Mutations in a Minibinder Directed at AtoC

The target is the regulatory protein AtoC from Betaproteobacteria.

Target sequence: MEIPPLRERLGDSVLLGQAFAQRFSKEHGRSALSLSEDARAAIEAHSWPGNVRELENCLKRAVIMADGNRITAEDLGLSAVEEDVEHLNLRHVRDEAERRAVVRVLARTGGNIAKAADILGVSRPSLYDLMSRFGLKKEL

Starting binder sequence: PFGEGFLEMLFFYYLKAKNGKFTENDFENVKDALEEVRKSGEEFSPFMQKIIDFLYKYVEEWEKRNQ

Here is the predicted structure of the unmutated complex.
């Protein structure tokens, strides 16, 4: 299946998810898996801060893990997030601080990447990588 | 070589352009990003090359319209 026309709005994640599910099912020699109702709802509700790559990887994993002919929200890993000690570890705390710094600088520069990268002391490609990791494409 | 995040952001800009949501700020950022791509001399997958080629043309047309 070819990529759908891109005239649709940015929030069209379910359509992309269905396309990915079909493509990856074919690659794994399975019948085309469909998204269950709860999977579709979860995709629509999720902000997809990590971008199209996050959605693609999510569906790739889900196609491998699904037990039936339908992909569930659990297969996608989009069920309710369990609060645990990971929110307290130093790496998570550092990541959140970095995310906040990137958000603040993007806001101050009005989304100008070159200026934001200069302020943060990173390369432009690196800033784009940080934005992708933190799901900040909406800050543009 | 460019990371996956950089490539995904180019795809995001492509979607904005296709959906009619491209802004003047996006133009400046994409023009700058495409200069990084040009300087690199990097080879891209056929899929990404189509995205990049589209963005080059789109930015050129944007610039002409706003001159």
């Amino acid at each position: 299946m070819e990529i759908p026309p891109l005239r649709e709005r940015l929030g069209d994640s379910v359509l992309l998810g269905q396309a990915f599910a079909q493509r990856f099912s074919k690659e794994h020699g399975r019948s085309a898996l469909s998204l269950s109702e709860d999977a579709r709802a979860a995709i629509e509700a999720h902000s997809w801060p990590g971008n199209v790559r996050e959605l693609e990887n999510c569906l790739k994993r889900a196609v491998i893990m699904a037990d039936g002919n339908r992909i569930t929200a659990e297969d996608l890993g989009l069920s309710a997030v369990e609060e645990d000690v990971e929110h307290l570890n130093l790496r998570h705390v550092r990541d959140e601080a970095e995310r906040r710094a990137v958000v603040r600088v993007l806001a101050r520069t009005g989304g100008n990447i070159a200026k934001a990268a200069d302020i943060l002391g990173v390369s432009r490609p690196s800033l784009y990588d940080l934005m992708s990791r933190f799901g900040l494409k909406k800050e543009l | 070589p460019f990371g996956e995040g950089f490539l995904e952001m180019l795809f995001f800009y492509y979607l904005k352009a296709k959906n009619g949501k491209f802004t003047e700020n996006d133009f400046e950022n994409v023009k700058d990003a495409l200069e990084e791509v040009r300087k690199s001399g990097e080879e891209f997958s056929p899929f990404m090359q189509k995205i990049i080629d589209f963005l080059y043309k789109y930015v050129e047309e944007w610039e002409k319209r706003n001159q």

All structures and outcomes described here are computed, and none has been measured.

1. The first mutant carries p.Phe12Arg in helix 1 of the binder. The starting design, which serves as the baseline, cannot be placed reliably on the target, so the partners of Phe12 are unknown. In the predictions, the mutation appears to compromise binding. The mutant is not reliably placed either, and no contact explains the result.

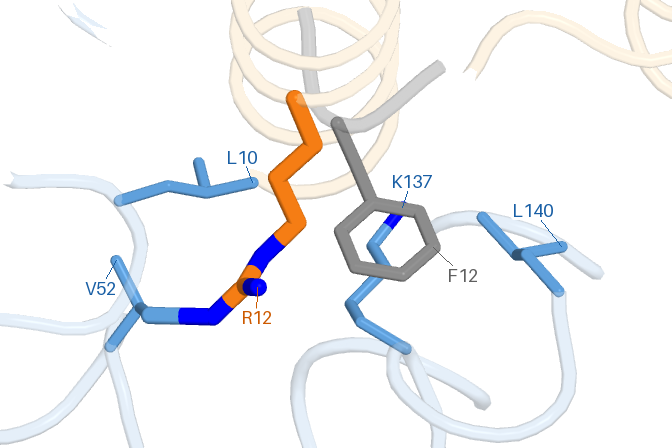
The site of p.Phe12Arg, with the old side chain in gray, the new one in orange, and target Leu10, Val52, Lys137 and Leu140 in blue. Dashes in these pictures mark polar contacts in a single prediction; a bond that most other predictions lack is treated as absent in the text.

2. Mutant p.Phe12Pro + p.Lys18Arg alters two helix 1 residues with no established contacts. With this pair, the modelled binder may well bind less avidly. Its placement remains uncertain. Proline lacks a backbone amide hydrogen and could disrupt the helix, but the two mutations are not tested separately.

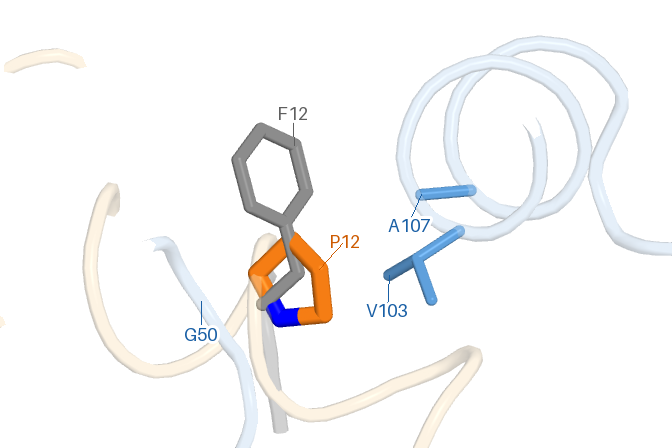
The site of p.Phe12Pro with target Gly50, Val103 and Ala107, the old binder superposed on the new pose.

3. Mutant p.Asn19Leu + p.Asn25Tyr replaces amides in helices 1 and 2, their partners unknown, with more hydrophobic side chains. The predicted effect on binding is unfavorable. No dependable binding mode emerges to suggest why, and the starting design remains the baseline.

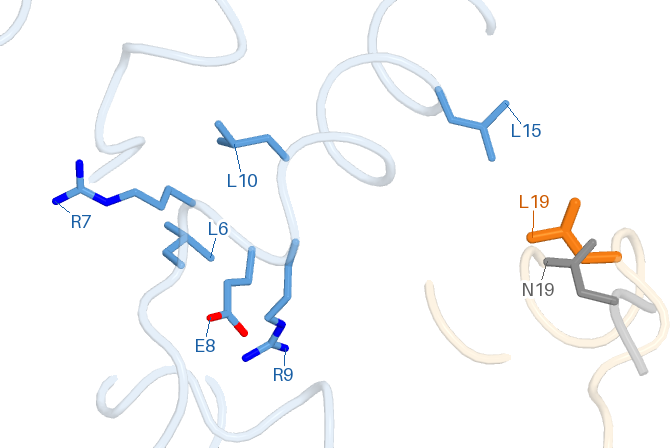
The site of p.Asn19Leu with target residues Leu6 to Leu10 and Leu15.

4. Mutant p.Met9Phe exchanges a flexible helix 1 side chain, also without assignable contacts, for an aromatic ring. Put simply, it is predicted to make the binder stick far more tightly, and it becomes the baseline. The complex now has a defined geometry, with binder Phe9 against target Tyr128, Met131, Ser132, Lys137 and Leu140. A broad, rigid ring probably fills this largely nonpolar patch better than methionine and anchors the helix.

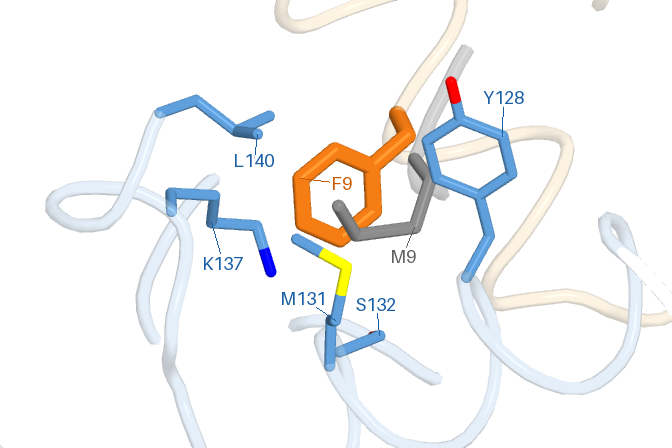
The site of p.Met9Phe with target Tyr128, Met131, Ser132, Lys137 and Leu140.

5. Mutant p.Asn25Gln + p.Asn29Trp alters helix 2. Binder Asn25 hydrogen-bonds to the backbone of target Gly110 and Gly111, while binder Asn29 bonds to that of Gly111 and Ile113 and rests against Ile113. The mutant is expected to bind far less avidly than the baseline. It has no reliable placement, perhaps because bonding to this stretch of backbone requires short amides, although neither mutation is isolated.

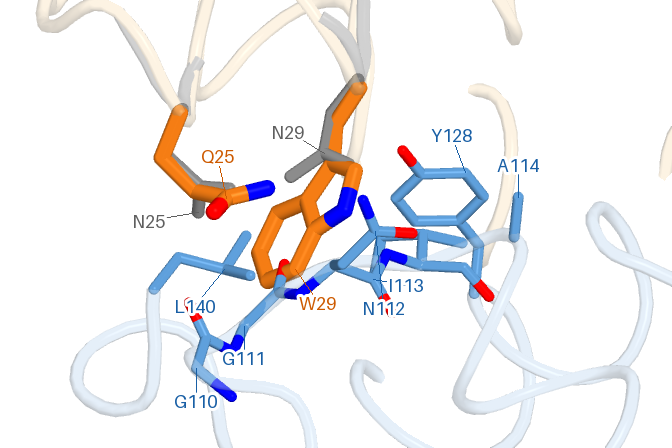
Mutant p.Asn25Gln + p.Asn29Trp superposed on the earlier pose, with target Gly110 to Ala114, Tyr128 and Leu140.

6. Mutant p.Tyr13Trp enlarges a helix 1 residue that hydrogen-bonds to target Tyr128 and lies against both Tyr128 and Leu140. Set against the baseline, its computed binding is far weaker. The binding mode becomes uncertain. The indole lacks the tyrosine hydroxyl and may be too bulky for the space.

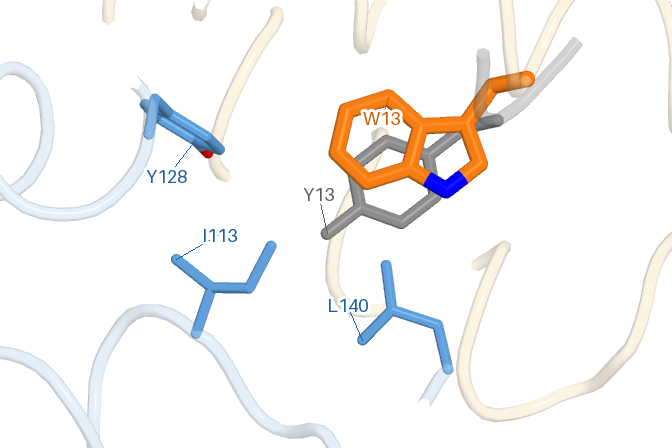
The site of p.Tyr13Trp with target Ile113, Tyr128 and Leu140.

7. Mutant p.Phe6Leu + p.Asp32Thr alters both contacting helices. Binder Phe6 rests on target Pro125 and Tyr128 and bonds through its backbone to Asp129, while binder Asp32 lies against target Arg124 in a salt bridge. In the predictions, the pair appears to compromise binding severely. No dependable complex remains, which could reflect loss of the ring, the charge or both.

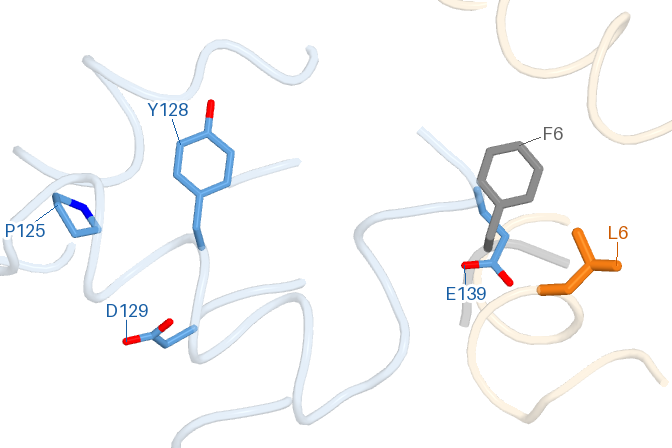
The site of p.Phe6Leu with target Pro125, Tyr128, Asp129 and Glu139.

8. Mutant p.Tyr13Ile puts a branched aliphatic side chain where the binder tyrosine meets target Tyr128 and Leu140. With it, the modelled binder may well bind far less avidly. Its position on the target is unresolved. Since a larger and a smaller hydrophobic residue both fare poorly, the site probably depends on the shape of tyrosine, its hydroxyl or both.

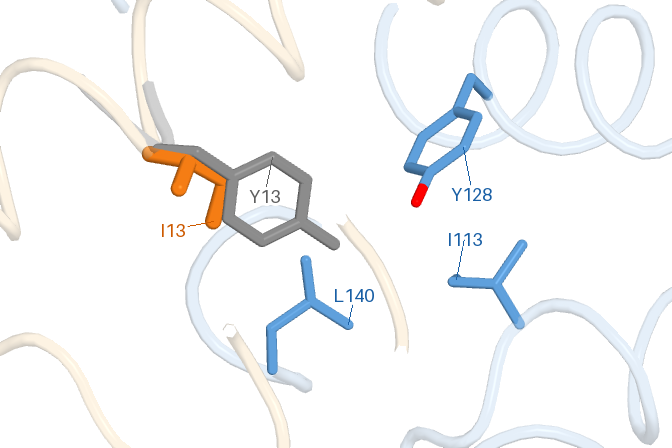
Mutant p.Tyr13Ile superposed on the earlier pose, with target Ile113, Tyr128 and Leu140.

9. Mutant p.Glu8His + p.Asn29Trp replaces the helix 1 glutamate that hydrogen-bonds to target Ser132 and the asparagine that engages target Gly111 and Ile113. The predicted effect is strongly unfavorable. New contacts cannot be assigned. Both mutants containing Trp29 lose their defined placement, which casts suspicion on its bulk without clearing His8.

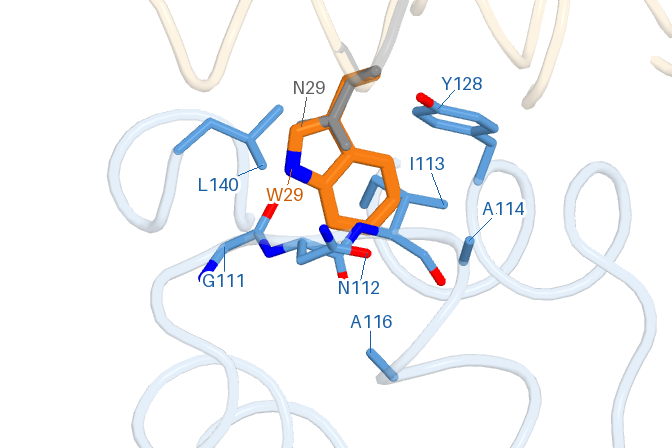
The site of p.Asn29Trp superposed on the earlier pose, with target Gly111 to Ala114, Ala116, Tyr128 and Leu140.

10. Mutant p.Phe11Glu + p.Ile51Val changes residues in helices 1 and 3 that make no consistent target contact. Put simply, the pair is predicted to make the binder stick more tightly, and both mutations join the baseline. Neither new residue engages the target steadily, and binder Asp32 and Glu36 lose their packing against target Arg124, so the contacts do not explain the gain. An effect on the binder's own fold is possible.

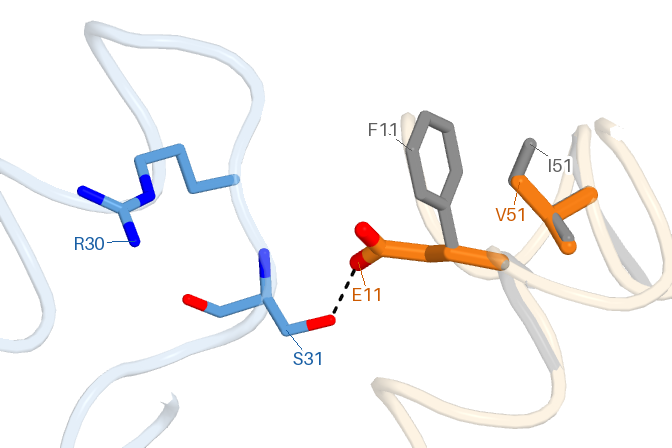
Mutant p.Phe11Glu + p.Ile51Val with target Arg30 and Ser31, the old binder superposed on the new pose.

11. Mutant p.Glu36Asp shortens a helix 2 residue that forms a salt bridge with target Arg124 and touches Pro125. It is expected to bind more avidly than the baseline and is carried forward. Binder Asp36 keeps the bridge but loses the proline contact, and binder Asp32 again lies against the arginine. The shorter acid may hold target Arg124 in a better position between the two.

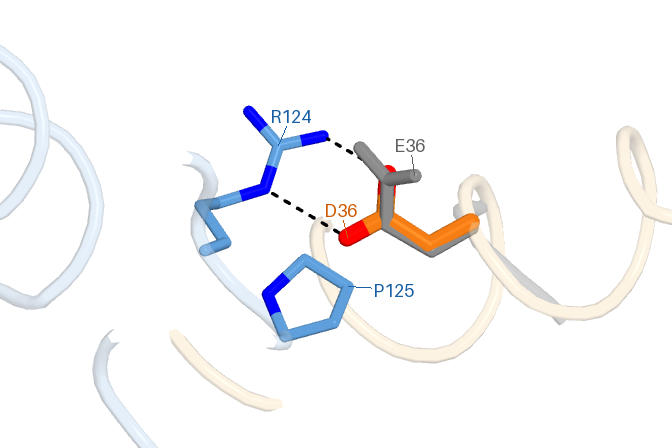
The site of p.Glu36Asp with target Arg124 and Pro125.

12. Mutant p.Glu8Gln neutralizes a residue that bonds to target Ser132 and, in this baseline, also lies against target Lys137 in a salt bridge. Mutant and baseline are computed to bind about equally, and Glu8 stays. The glutamine keeps only the hydrogen bond, suggesting that the lysine interaction adds little.

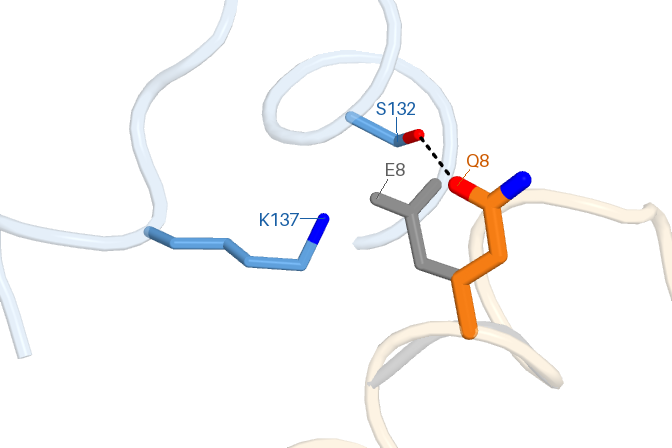
The site of p.Glu8Gln with target Ser132 and Lys137.

13. Mutant p.Asp36Gln replaces the acid paired with target Arg124 by a longer, neutral amide. In the predictions, it appears to compromise binding. Binder Gln36 merely rests against the arginine, while binder Asp32 gains a salt bridge to it. That bridge apparently does not compensate for losing the short acid at position 36.

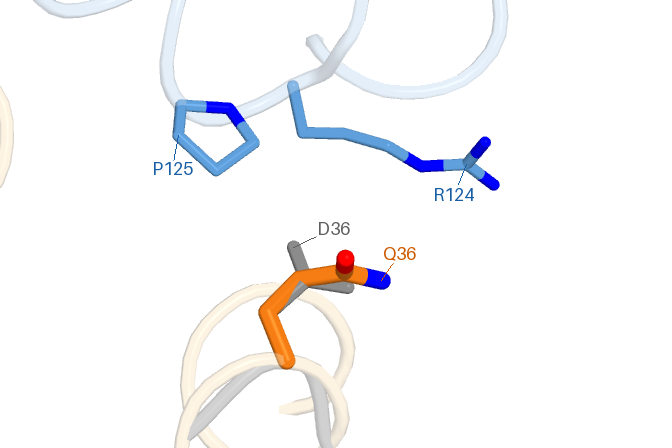
The site of p.Asp36Gln with target Arg124 and Pro125, the old binder superposed on the new pose.

14. Mutant p.Tyr58Phe removes a hydroxyl from a helix 3 residue with no persistent target contact. With it, the modelled binder may well bind much as before, and the baseline stands. Phenylalanine also stays off the interface, which probably explains the indifference.

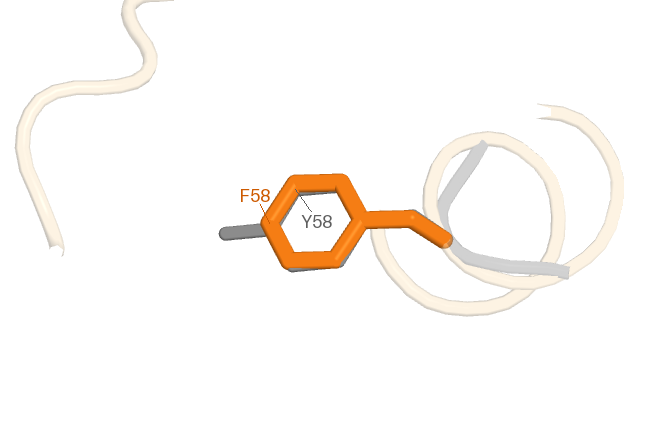
The site of p.Tyr58Phe, with no target residue near enough to draw.

15. Mutant p.Glu4Asp shortens a helix 1 acid that only grazes target Asp129. Essentially no effect on binding is predicted, and the mutation is not kept. The aspartate makes equally marginal contact, so side-chain length seems to matter little here.

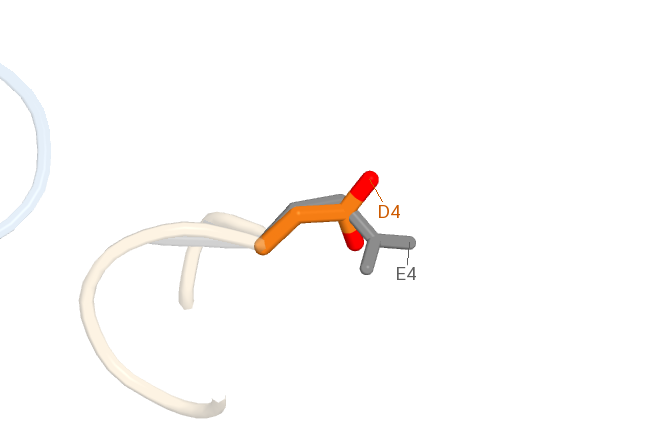
The site of p.Glu4Asp, with no target residue within drawing range.

16. Mutant p.Phe12Trp enlarges the helix 1 ring that now lies against target Lys137 and Leu140. Put simply, the binder is predicted to stick about as before, and Phe12 is retained. Tryptophan keeps both partners, but binder Tyr13 loses contact with target Leu140, and binder Lys16 and Asn25 lose hydrogen bonds to the backbone of target Leu140 and Gly110, respectively. These losses may offset any benefit from the larger ring.

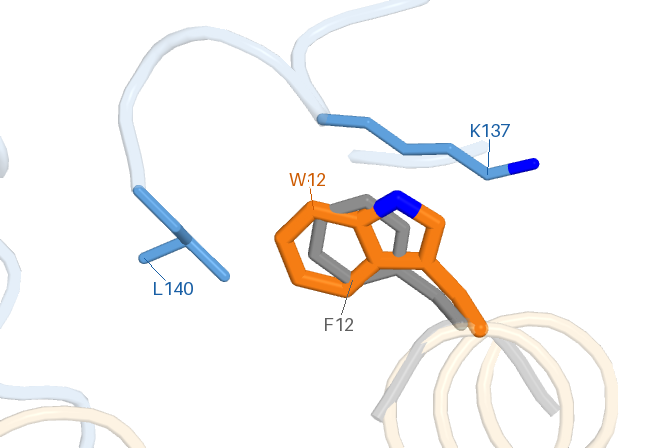
The site of p.Phe12Trp with target Lys137 and Leu140.

The best design is that of mutant 11, which carries p.Met9Phe + p.Phe11Glu + p.Glu36Asp + p.Ile51Val and is predicted to bind far better than the start, with a well-defined interface.

Final binder sequence: PFGEGFLEFLEFYYLKAKNGKFTENDFENVKDALEDVRKSGEEFSPFMQKVIDFLYKYVEEWEKRNQ

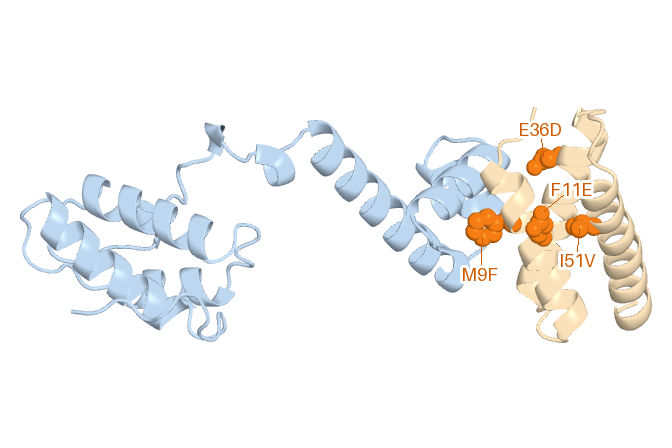
The whole final complex, with the target in pale blue, the binder in pale orange and side chains that differ from the start as orange spheres.

The predictions favor an aromatic face on binder helix 1, covering the target from Pro125 and Tyr128 to Lys137 and Leu140. On the binder, Phe9 is central, and position 13 prefers tyrosine to either tryptophan or isoleucine. Position 12 accepts phenylalanine or tryptophan, and Phe6 is probably worth keeping, although it is never changed alone. Position 8 reaches target Ser132 equally well with glutamate or glutamine.

On binder helix 2, the predictions favor short polar side chains: asparagines at 25 and 29 for the target backbone between Gly110 and Ile113, and aspartate at 36, supported by Asp32, for target Arg124. The evidence for positions 25, 29 and 32 comes only from paired mutations. Away from the interface, binder Glu11 and Val51 are favored together, for reasons that remain unclear. The changes to avoid are arginine or proline at position 12, a longer or neutral side chain at 36 and, probably, added bulk at 25 and 29.